# Design review: a nanobody against a CdiI immunity protein domain-containing protein

Target, CdiI immunity protein domain-containing protein: MMATIDQLSQEAQQTALENFIAFYTAHYHADGMDVLSQLDQSGHVADINQYLLDNRSLTAEDVKNGLLTQRRGNLIGLIQALNISFNANGIPDTPWETWLQNIVADLPQGL

Starting nanobody, numbered sequentially along the chain: EVQLVESGGGLVKPGGSLRLSCAASGFSVRSYGMAWFRQAPGKEREFVSAIGINGRTYYADSVKGRFTISRDNAKNSLYLQMNSLRAEDTAVYYCARVIFRKLRRLRVWPLYWGQGTLVTVSS

Here is the predicted structure of the unmutated complex.
Amino acid sequence: MMATIDQLSQEAQQTALENFIAFYTAHYHADGMDVLSQLDQSGHVADINQYLLDNRSLTAEDVKNGLLTQRRGNLIGLIQALNISFNANGIPDTPWETWLQNIVADLPQGL
Amino acid sequence: EVQLVESGGGLVKPGGSLRLSCAASGFSVRSYGMAWFRQAPGKEREFVSAIGINGRTYYADSVKGRFTISRDNAKNSLYLQMNSLRAEDTAVYYCARVIFRKLRRLRVWPLYWGQGTLVTVSS
């Protein structure tokens, strides 16, 4: 039984968003998340990244809470654009790290 | 429509400096990886420098310490400051919007290119 982010219970949606934030921010700090820009037609990546840049001095907990309160629409919109399905507990079908590796493996051969 | 327009190329003597600019339109430079590449006559296009969405910068070994990449989000522009120029830096320089990742090594996928600006370093 799989659901989109909008179809989840409030508790499951919160779990999904918190896990996504942890995944997103870890990769934003290490190698950037610009690979997702191919899938984001509405500029959600840009808004999330601007928030992270503007708040780079905050603790991880404060950044998480700020994203959940001030960028929740961007997070939900981005996850929708990524076409992710969740179980009833807000856990994605494919673990986020595996999903990212699959996206990277599908990149065209570059220079 | 994504467009990248380079400027600032020219003729300079060895040891001199130039600053290249790349004006971007159709997207915000703050949200994408950006890079400079160059192509010398008869050679393949090669990586010069990149800046990621998190602000981290990367340089080819041949330019490290001499070139500095930066961007200005308010002007939606990318820059390359080139100091201590050498004859081997002679090339057409290209601005690119890229996807890149740095795990153990840097991988860069250029998706959009500018038309290039010629830099000639000659005595």

All structures and binding changes were computed predictions, not laboratory measurements.

## 1. Ile99Lys and Arg101Tyr

Two CDR3 residues were replaced in the starting nanobody, the initial reference, which had no reliable placement on the target. The predicted interaction was weakened. The candidate could not be placed either, so contacts offered no explanation, and both replacements were dropped.

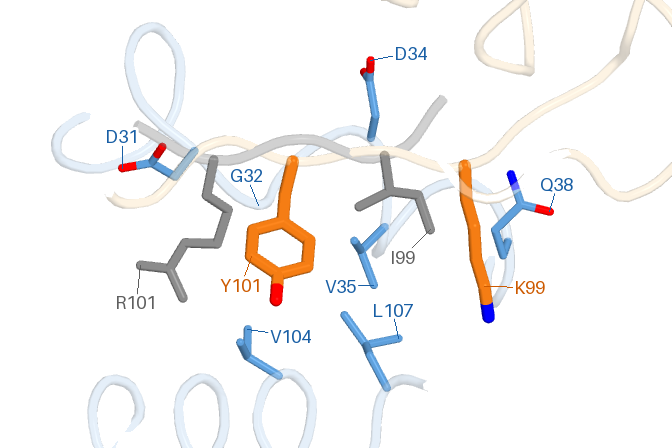
Ile99Lys and Arg101Tyr near target Val35, Gln38 and Val104, with old side chains gray, new ones orange and target residues blue. Here and below, any dashes link polar atoms that lie close in one sampled model; a bond that most other predictions lack is treated as absent in the text.

## 2. Asn54Ser

Asn54 in CDR2, which had no assignable contacts, was shortened to serine. This replacement boosted predicted binding, and the candidate became the reference. The nanobody now adopted a defined pose, with Ser54 hydrogen-bonded to target Asp31. A small hydroxyl side chain may have fitted beside this carboxylate more easily than an amide.

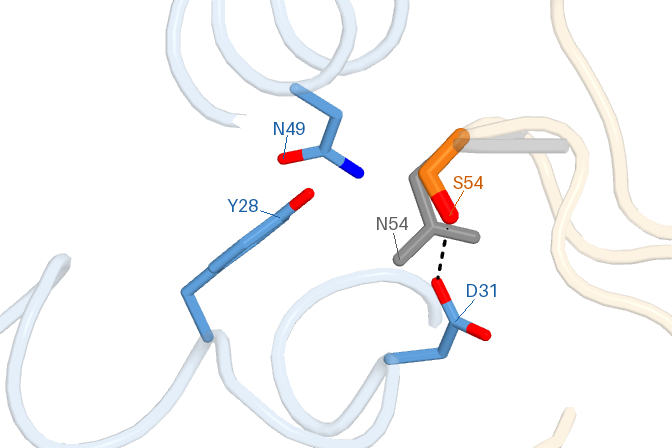
Asn54Ser near target Tyr28, Asp31 and Asn49, with the old binder overlaid on the new pose.

## 3. Tyr32Asn and Phe100Gln

Tyr32 in CDR1 had rested against target Ser37 and hydrogen-bonded to Gln41, while Phe100 in CDR3 grazed target Asp31, Asp34 and Val35. The candidate's modelled binding fell far below the reference, with no dependable pose. Asparagine probably lacked the tyrosine's reach and flat surface, although losing either ring could have been responsible.

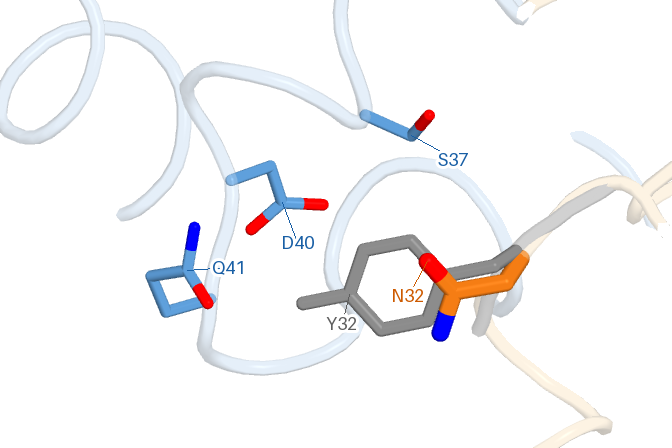
Tyr32Asn overlaid on the reference pose, near target Ser37, Asp40 and Gln41.

## 4. Gly52Ser and Leu103Gly

Gly52 in CDR2 had only brushed target Asp34, and Leu103 in CDR3 had no consistent partner. In this candidate the predicted interaction was strengthened, and both replacements entered the reference.

Ser52 lay against target Asp31 and hydrogen-bonded to it, while binder Ser54 now bonded to target Asn49. Gly103 made no lasting contact. The added hydroxyl was a plausible source of the gain, but glycine could also have helped CDR3 bend.

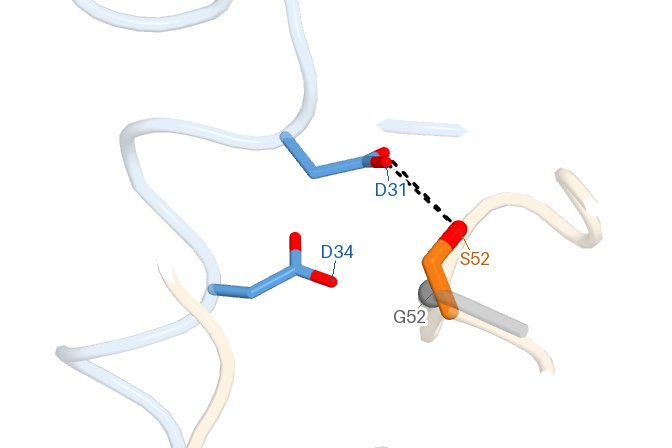
Gly52Ser beside target Asp31 and Asp34.

## 5. Ser52Arg and Ser54Leu

These CDR2 serines had hydrogen-bonded to target Asp31 and Asn49, respectively. Swapped into the reference, the larger residues severely impaired predicted binding. No reliable pose remained, perhaps because bulk disrupted a close polar fit.

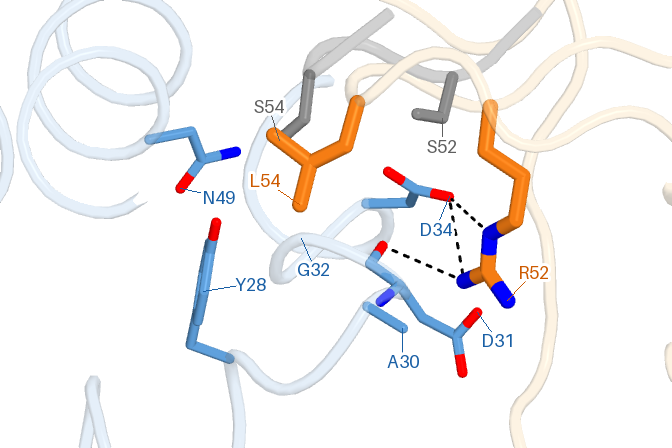
Ser52Arg and Ser54Leu near target Tyr28, Asp31 and Asn49.

## 6. Ile53Ala and Ile99Trp

Ile53 in CDR2 had nestled against target Asp34, Val45 and Ala46, with a backbone hydrogen bond to Asp34. Binder Ile99 had contacted target Val35, Gln38 and Leu107. In predicted binding, the candidate greatly underperformed the reference and could not be placed with confidence. Alanine may have left a gap, or tryptophan may have overfilled its site.

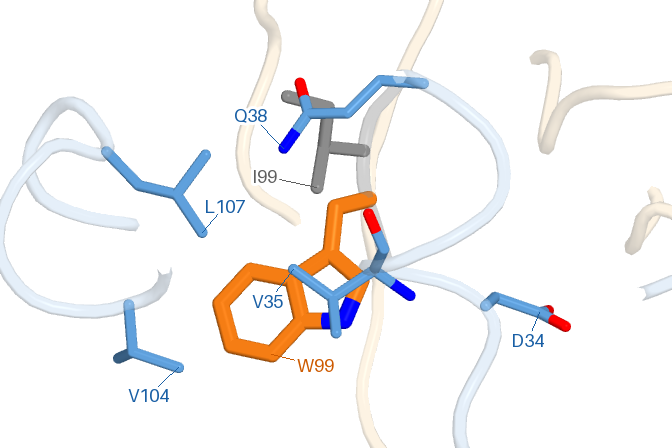
Ile99Trp among target Val35, Gln38 and Leu107.

## 7. Arg30His and Ser54Gln

Arg30 in CDR1 had lain against target Ala46 and formed a salt bridge with Asp47, while binder Ser54 bonded to target Asn49. The computed interaction was greatly weakened, leaving the pose uncertain. Histidine, shorter and mostly neutral, probably could not sustain the salt bridge, and glutamine may have been too long for the serine's site.

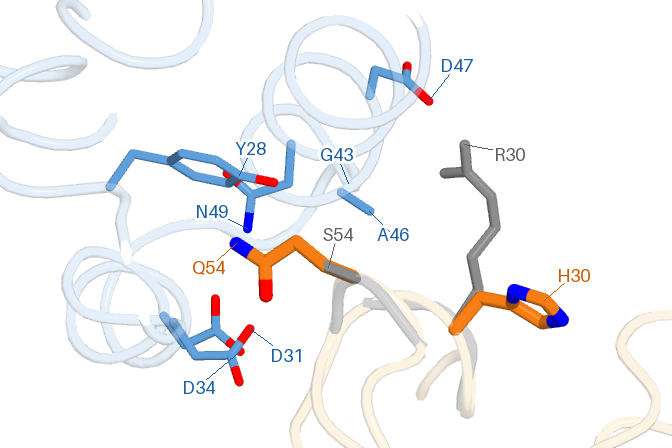
Arg30His and Ser54Gln overlaid on the reference pose, near target Ala46, Asp47 and Asn49.

## 8. Ile53His and Leu106Glu

Binder Ile53 had sat against target Asp34, Val45 and Ala46, whereas Leu106 in CDR3 only skimmed target Leu111. Together the replacements sharply impaired predicted binding, and no clear pose emerged. Both put polar groups where hydrocarbon had been, which may have suited the nonpolar neighbours poorly.

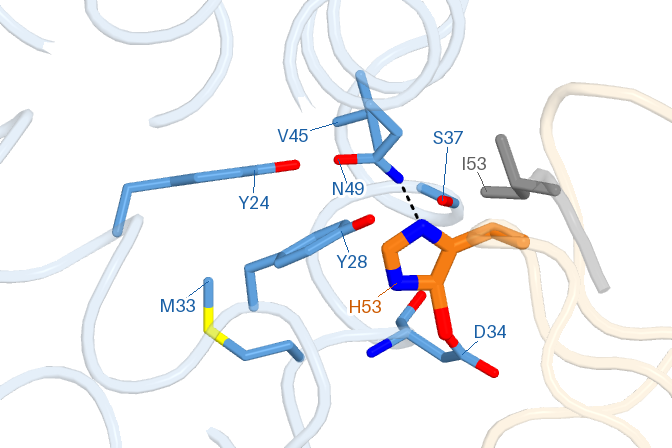
Ile53His near target Asp34, Val45 and Asn49.

## 9. Ile53Asp

Binder Ile53, the partner of target Asp34, Val45 and Ala46, was replaced alone. The candidate's predicted binding trailed the reference by a wide margin.

Asp53 contacted target Gly32, Met33 and Asp34, hydrogen-bonding to the backbone of the latter two and to Asn49. However, it lost the Val45 and Ala46 contacts and brought a negative charge close to Asp34. The new bonds apparently could not offset the repulsion and lost nonpolar packing.

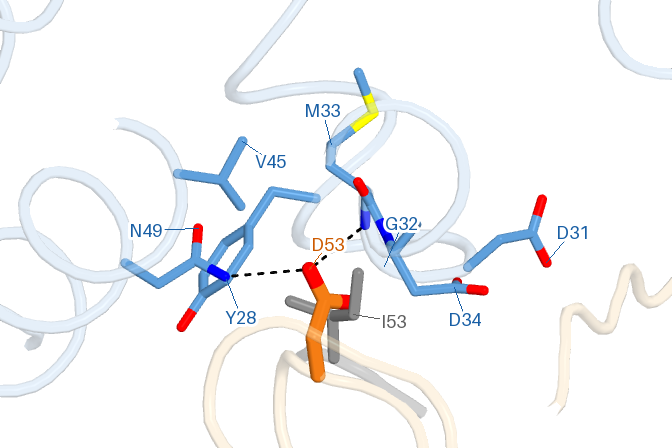
Ile53Asp near target Met33, Asp34 and Asn49, with the old binder overlaid on the new pose.

## 10. Ser52Lys and Pro110Ile

Binder Ser52 had bonded to target Asp31, and Pro110 in CDR3 had leaned on target Leu111. The modelled interaction was much weaker, with no trustworthy placement. Lysine may have been too long despite its complementary charge, or removing proline may have loosened CDR3.

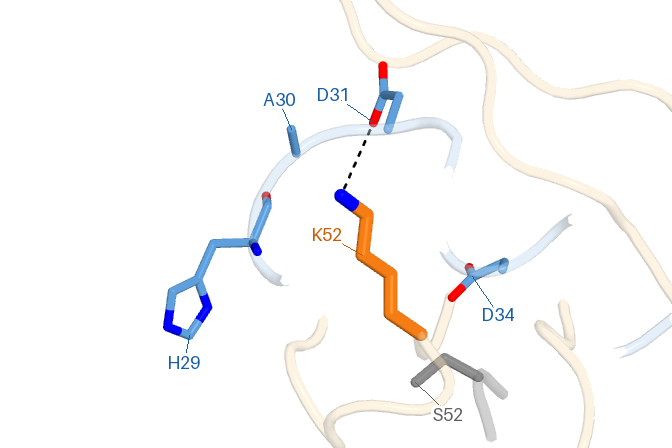
Ser52Lys near target Ala30, Asp31 and Asp34.

## 11. Arg30Gln and Ile53Leu

Binder Arg30 had paired with target Asp47, and binder Ile53 had covered target Asp34, Val45 and Ala46. The replacements heavily impaired expected binding and left the pose unresolved. Glutamine's lack of charge or leucine's different branching could each have accounted for this.

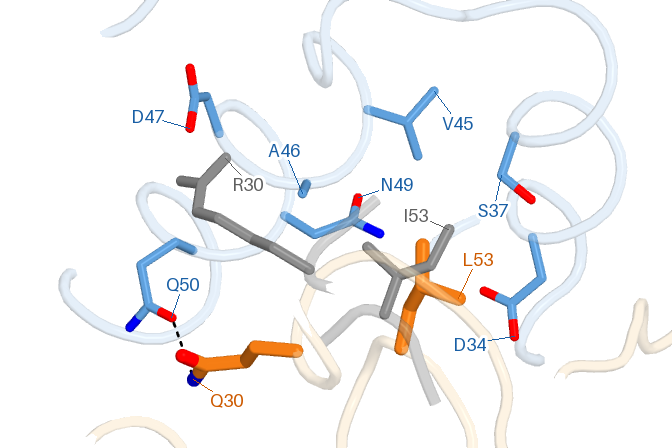
Arg30Gln and Ile53Leu near target Asp34, Val45, Ala46 and Asp47.

## 12. Ser31Leu and Arg107Gly

Ser31 in CDR1 had lightly touched target Ser37, Gly43 and Ala46, and Arg107 in CDR3 had grazed target Leu111. Predicted binding fell far short of the reference, without a settled pose. Such marginal contacts did not explain so large a loss.

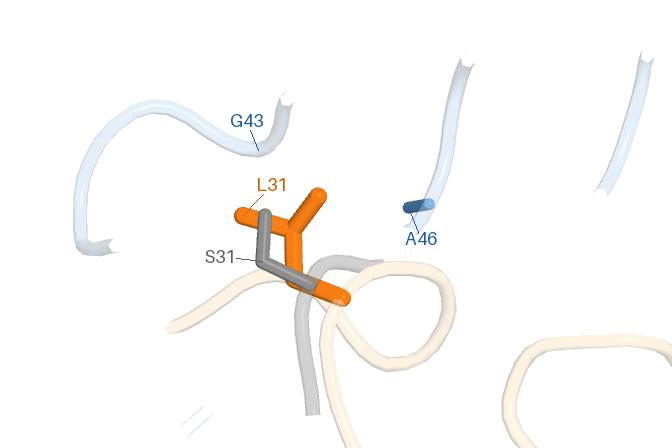
Ser31Leu beside target Gly43 and Ala46.

## 13. Ile99Leu and Phe100Val

In CDR3, Ile99 had contacted target Val35, Gln38 and Leu107, and Phe100 had shared a backbone-to-backbone hydrogen bond with target Val35. The predicted interaction was greatly strengthened, and this candidate became the reference.

Leu99 rested against target Gln38, while Val100 only brushed target Asp31, Asp34 and Val35. These sparser contacts did not account for the gain. The pair may have let CDR3 seat better overall, but neither replacement was tested alone.

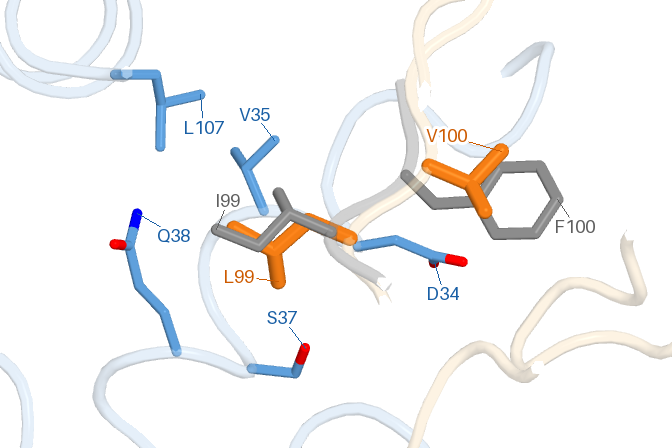
Ile99Leu and Phe100Val near target Val35, Gln38 and Leu107.

## 14. Leu99Asp and Arg107Tyr

Binder Leu99 had lain against target Gln38, and binder Arg107 had skimmed the target's tail from Pro108 to Leu111. Swapped into the reference, the pair severely impaired computed binding, and no reliable pose remained. The cost of stripping water from aspartate at a packing position was one possible cause.

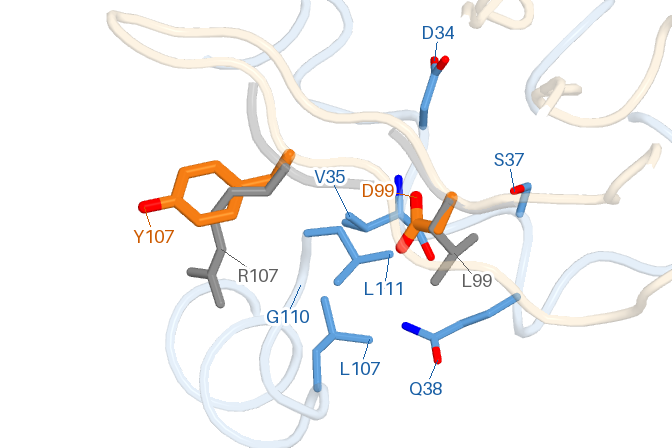
Leu99Asp and Arg107Tyr overlaid on the reference pose, near target Asp34, Gln38 and Leu111.

## 15. Ile53Ala and Val108Ile

Binder Ile53 had pressed against target Asp34 and Ala46, with a backbone hydrogen bond to Asp34. Val108 in CDR3 had bonded backbone to backbone with target Leu111. The candidate greatly underperformed the reference in predicted binding.

Both hydrogen bonds survived, but Ala53 lost the packing. Binder Tyr32, Arg101 and Lys102 also lost contacts with target Asp40, Val35 and Ala30, respectively. New contacts with target Tyr28, Ser37 and Ala46 apparently did not compensate, suggesting a shift into a poorer fit.

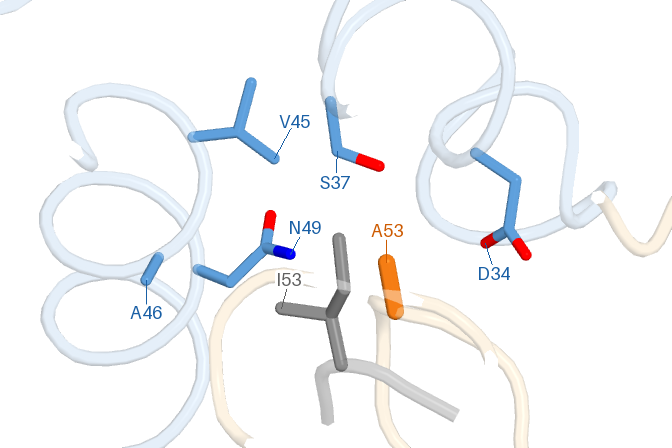
Ile53Ala near target Asp34, Val45 and Ala46.

## 16. Ile53Ala and Ser54Tyr

Binder Ile53 had contacted target Asp34 and Ala46, while its neighbour Ser54 sat loosely among target Tyr28, Asp31, Asn49 and Leu53. The predicted interaction was greatly weakened, and placement became uncertain. Moving bulk from position 53 to 54 probably spoiled the shape match of CDR2.

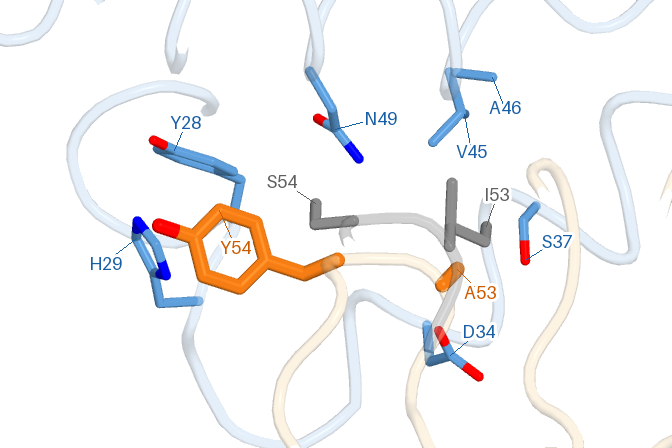
Ile53Ala and Ser54Tyr near target Tyr28, Asp34, Ala46 and Asn49.

## 17. Ser52Arg and Tyr58Phe

Ser52 and Tyr58 in CDR2 had both hydrogen-bonded to target Asp31. Replacing them sharply impaired modelled binding.

Arg52 formed a salt bridge with Asp31 and bonded to its backbone, but Phe58, lacking the hydroxyl, made no consistent contact. Binder Arg56 lost its own bridge to Asp31, and binder Tyr32 and Arg101 lost bonds to the target backbone. The new arginine may have displaced an existing network instead of adding to it.

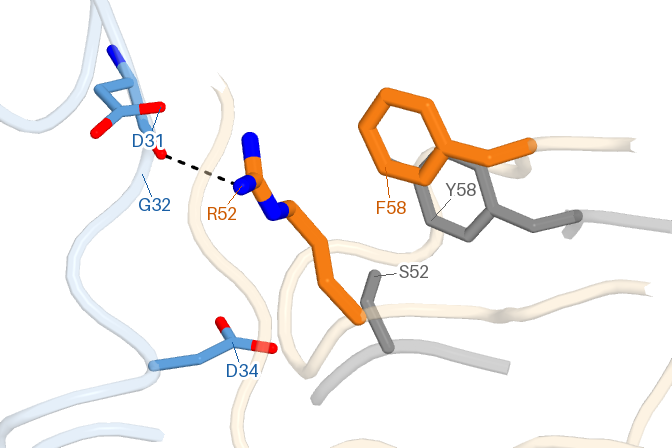
Ser52Arg and Tyr58Phe near target Asp31, Gly32 and Asp34.

## 18. Arg107Val and Trp109Arg

In CDR3, Arg107 had grazed the target's tail, while Trp109 lay across target Leu107, Pro108 and Gly110 and hydrogen-bonded to the Pro108 backbone. The candidate's predicted binding ranked far below the reference.

Val107 had no stable partner, and Arg109 only brushed the tail. Binder Arg56 also lost its bridge to target Asp31, and binder Arg101 its contacts with target Gly32 and Val35. Losing the broad indole ring was a likely, though not isolated, cause.

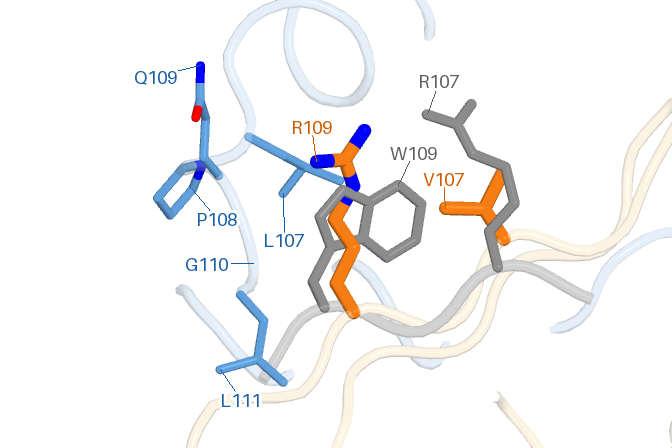
Arg107Val and Trp109Arg beside target residues Leu107 to Leu111.

## The final design and what the predictions favored

Candidate 13 was the best overall, with a confidently modelled interface and predicted binding far above the start. It carried Gly52Ser, Asn54Ser, Ile99Leu, Phe100Val and Leu103Gly.

Final nanobody: EVQLVESGGGLVKPGGSLRLSCAASGFSVRSYGMAWFRQAPGKEREFVSAISISGRTYYADSVKGRFTISRDNAKNSLYLQMNSLRAEDTAVYYCARVLVRKGRRLRVWPLYWGQGTLVTVSS

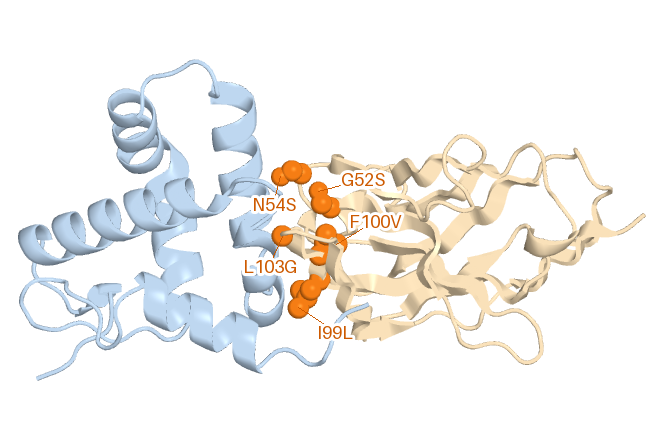
The final complex, with the target pale blue, the binder pale orange and side chains that differ from the start as orange spheres.

In CDR2, the predictions favored a polar network around target Asp31, built from the hydroxyls of Ser52 and Tyr58 and the charge of Arg56. They also favored a small serine at binder position 54 and isoleucine at 53, against target Asp34 and Ala46. In CDR1, the preferred designs kept a long cation, Arg30, for target Asp47 and an aromatic residue, Tyr32, for target Ser37 and Asp40.

In CDR3, the aliphatic pair Leu99 and Val100 ranked best near target Gln38 and Val35, with binder Arg101 and Lys102 adding contacts. The target's tail was held by the binder's Trp109 ring, Val108 backbone, Pro110 and framework Phe37.

The predictions disfavored aspartate at binder position 53 most directly. Paired replacements, which left individual effects uncertain, also argued against other substitutes for Ile53, long or bulky residues at 52 and 54, charge or a large ring at 99, and removal of Arg30, Tyr32, Tyr58 or Trp109.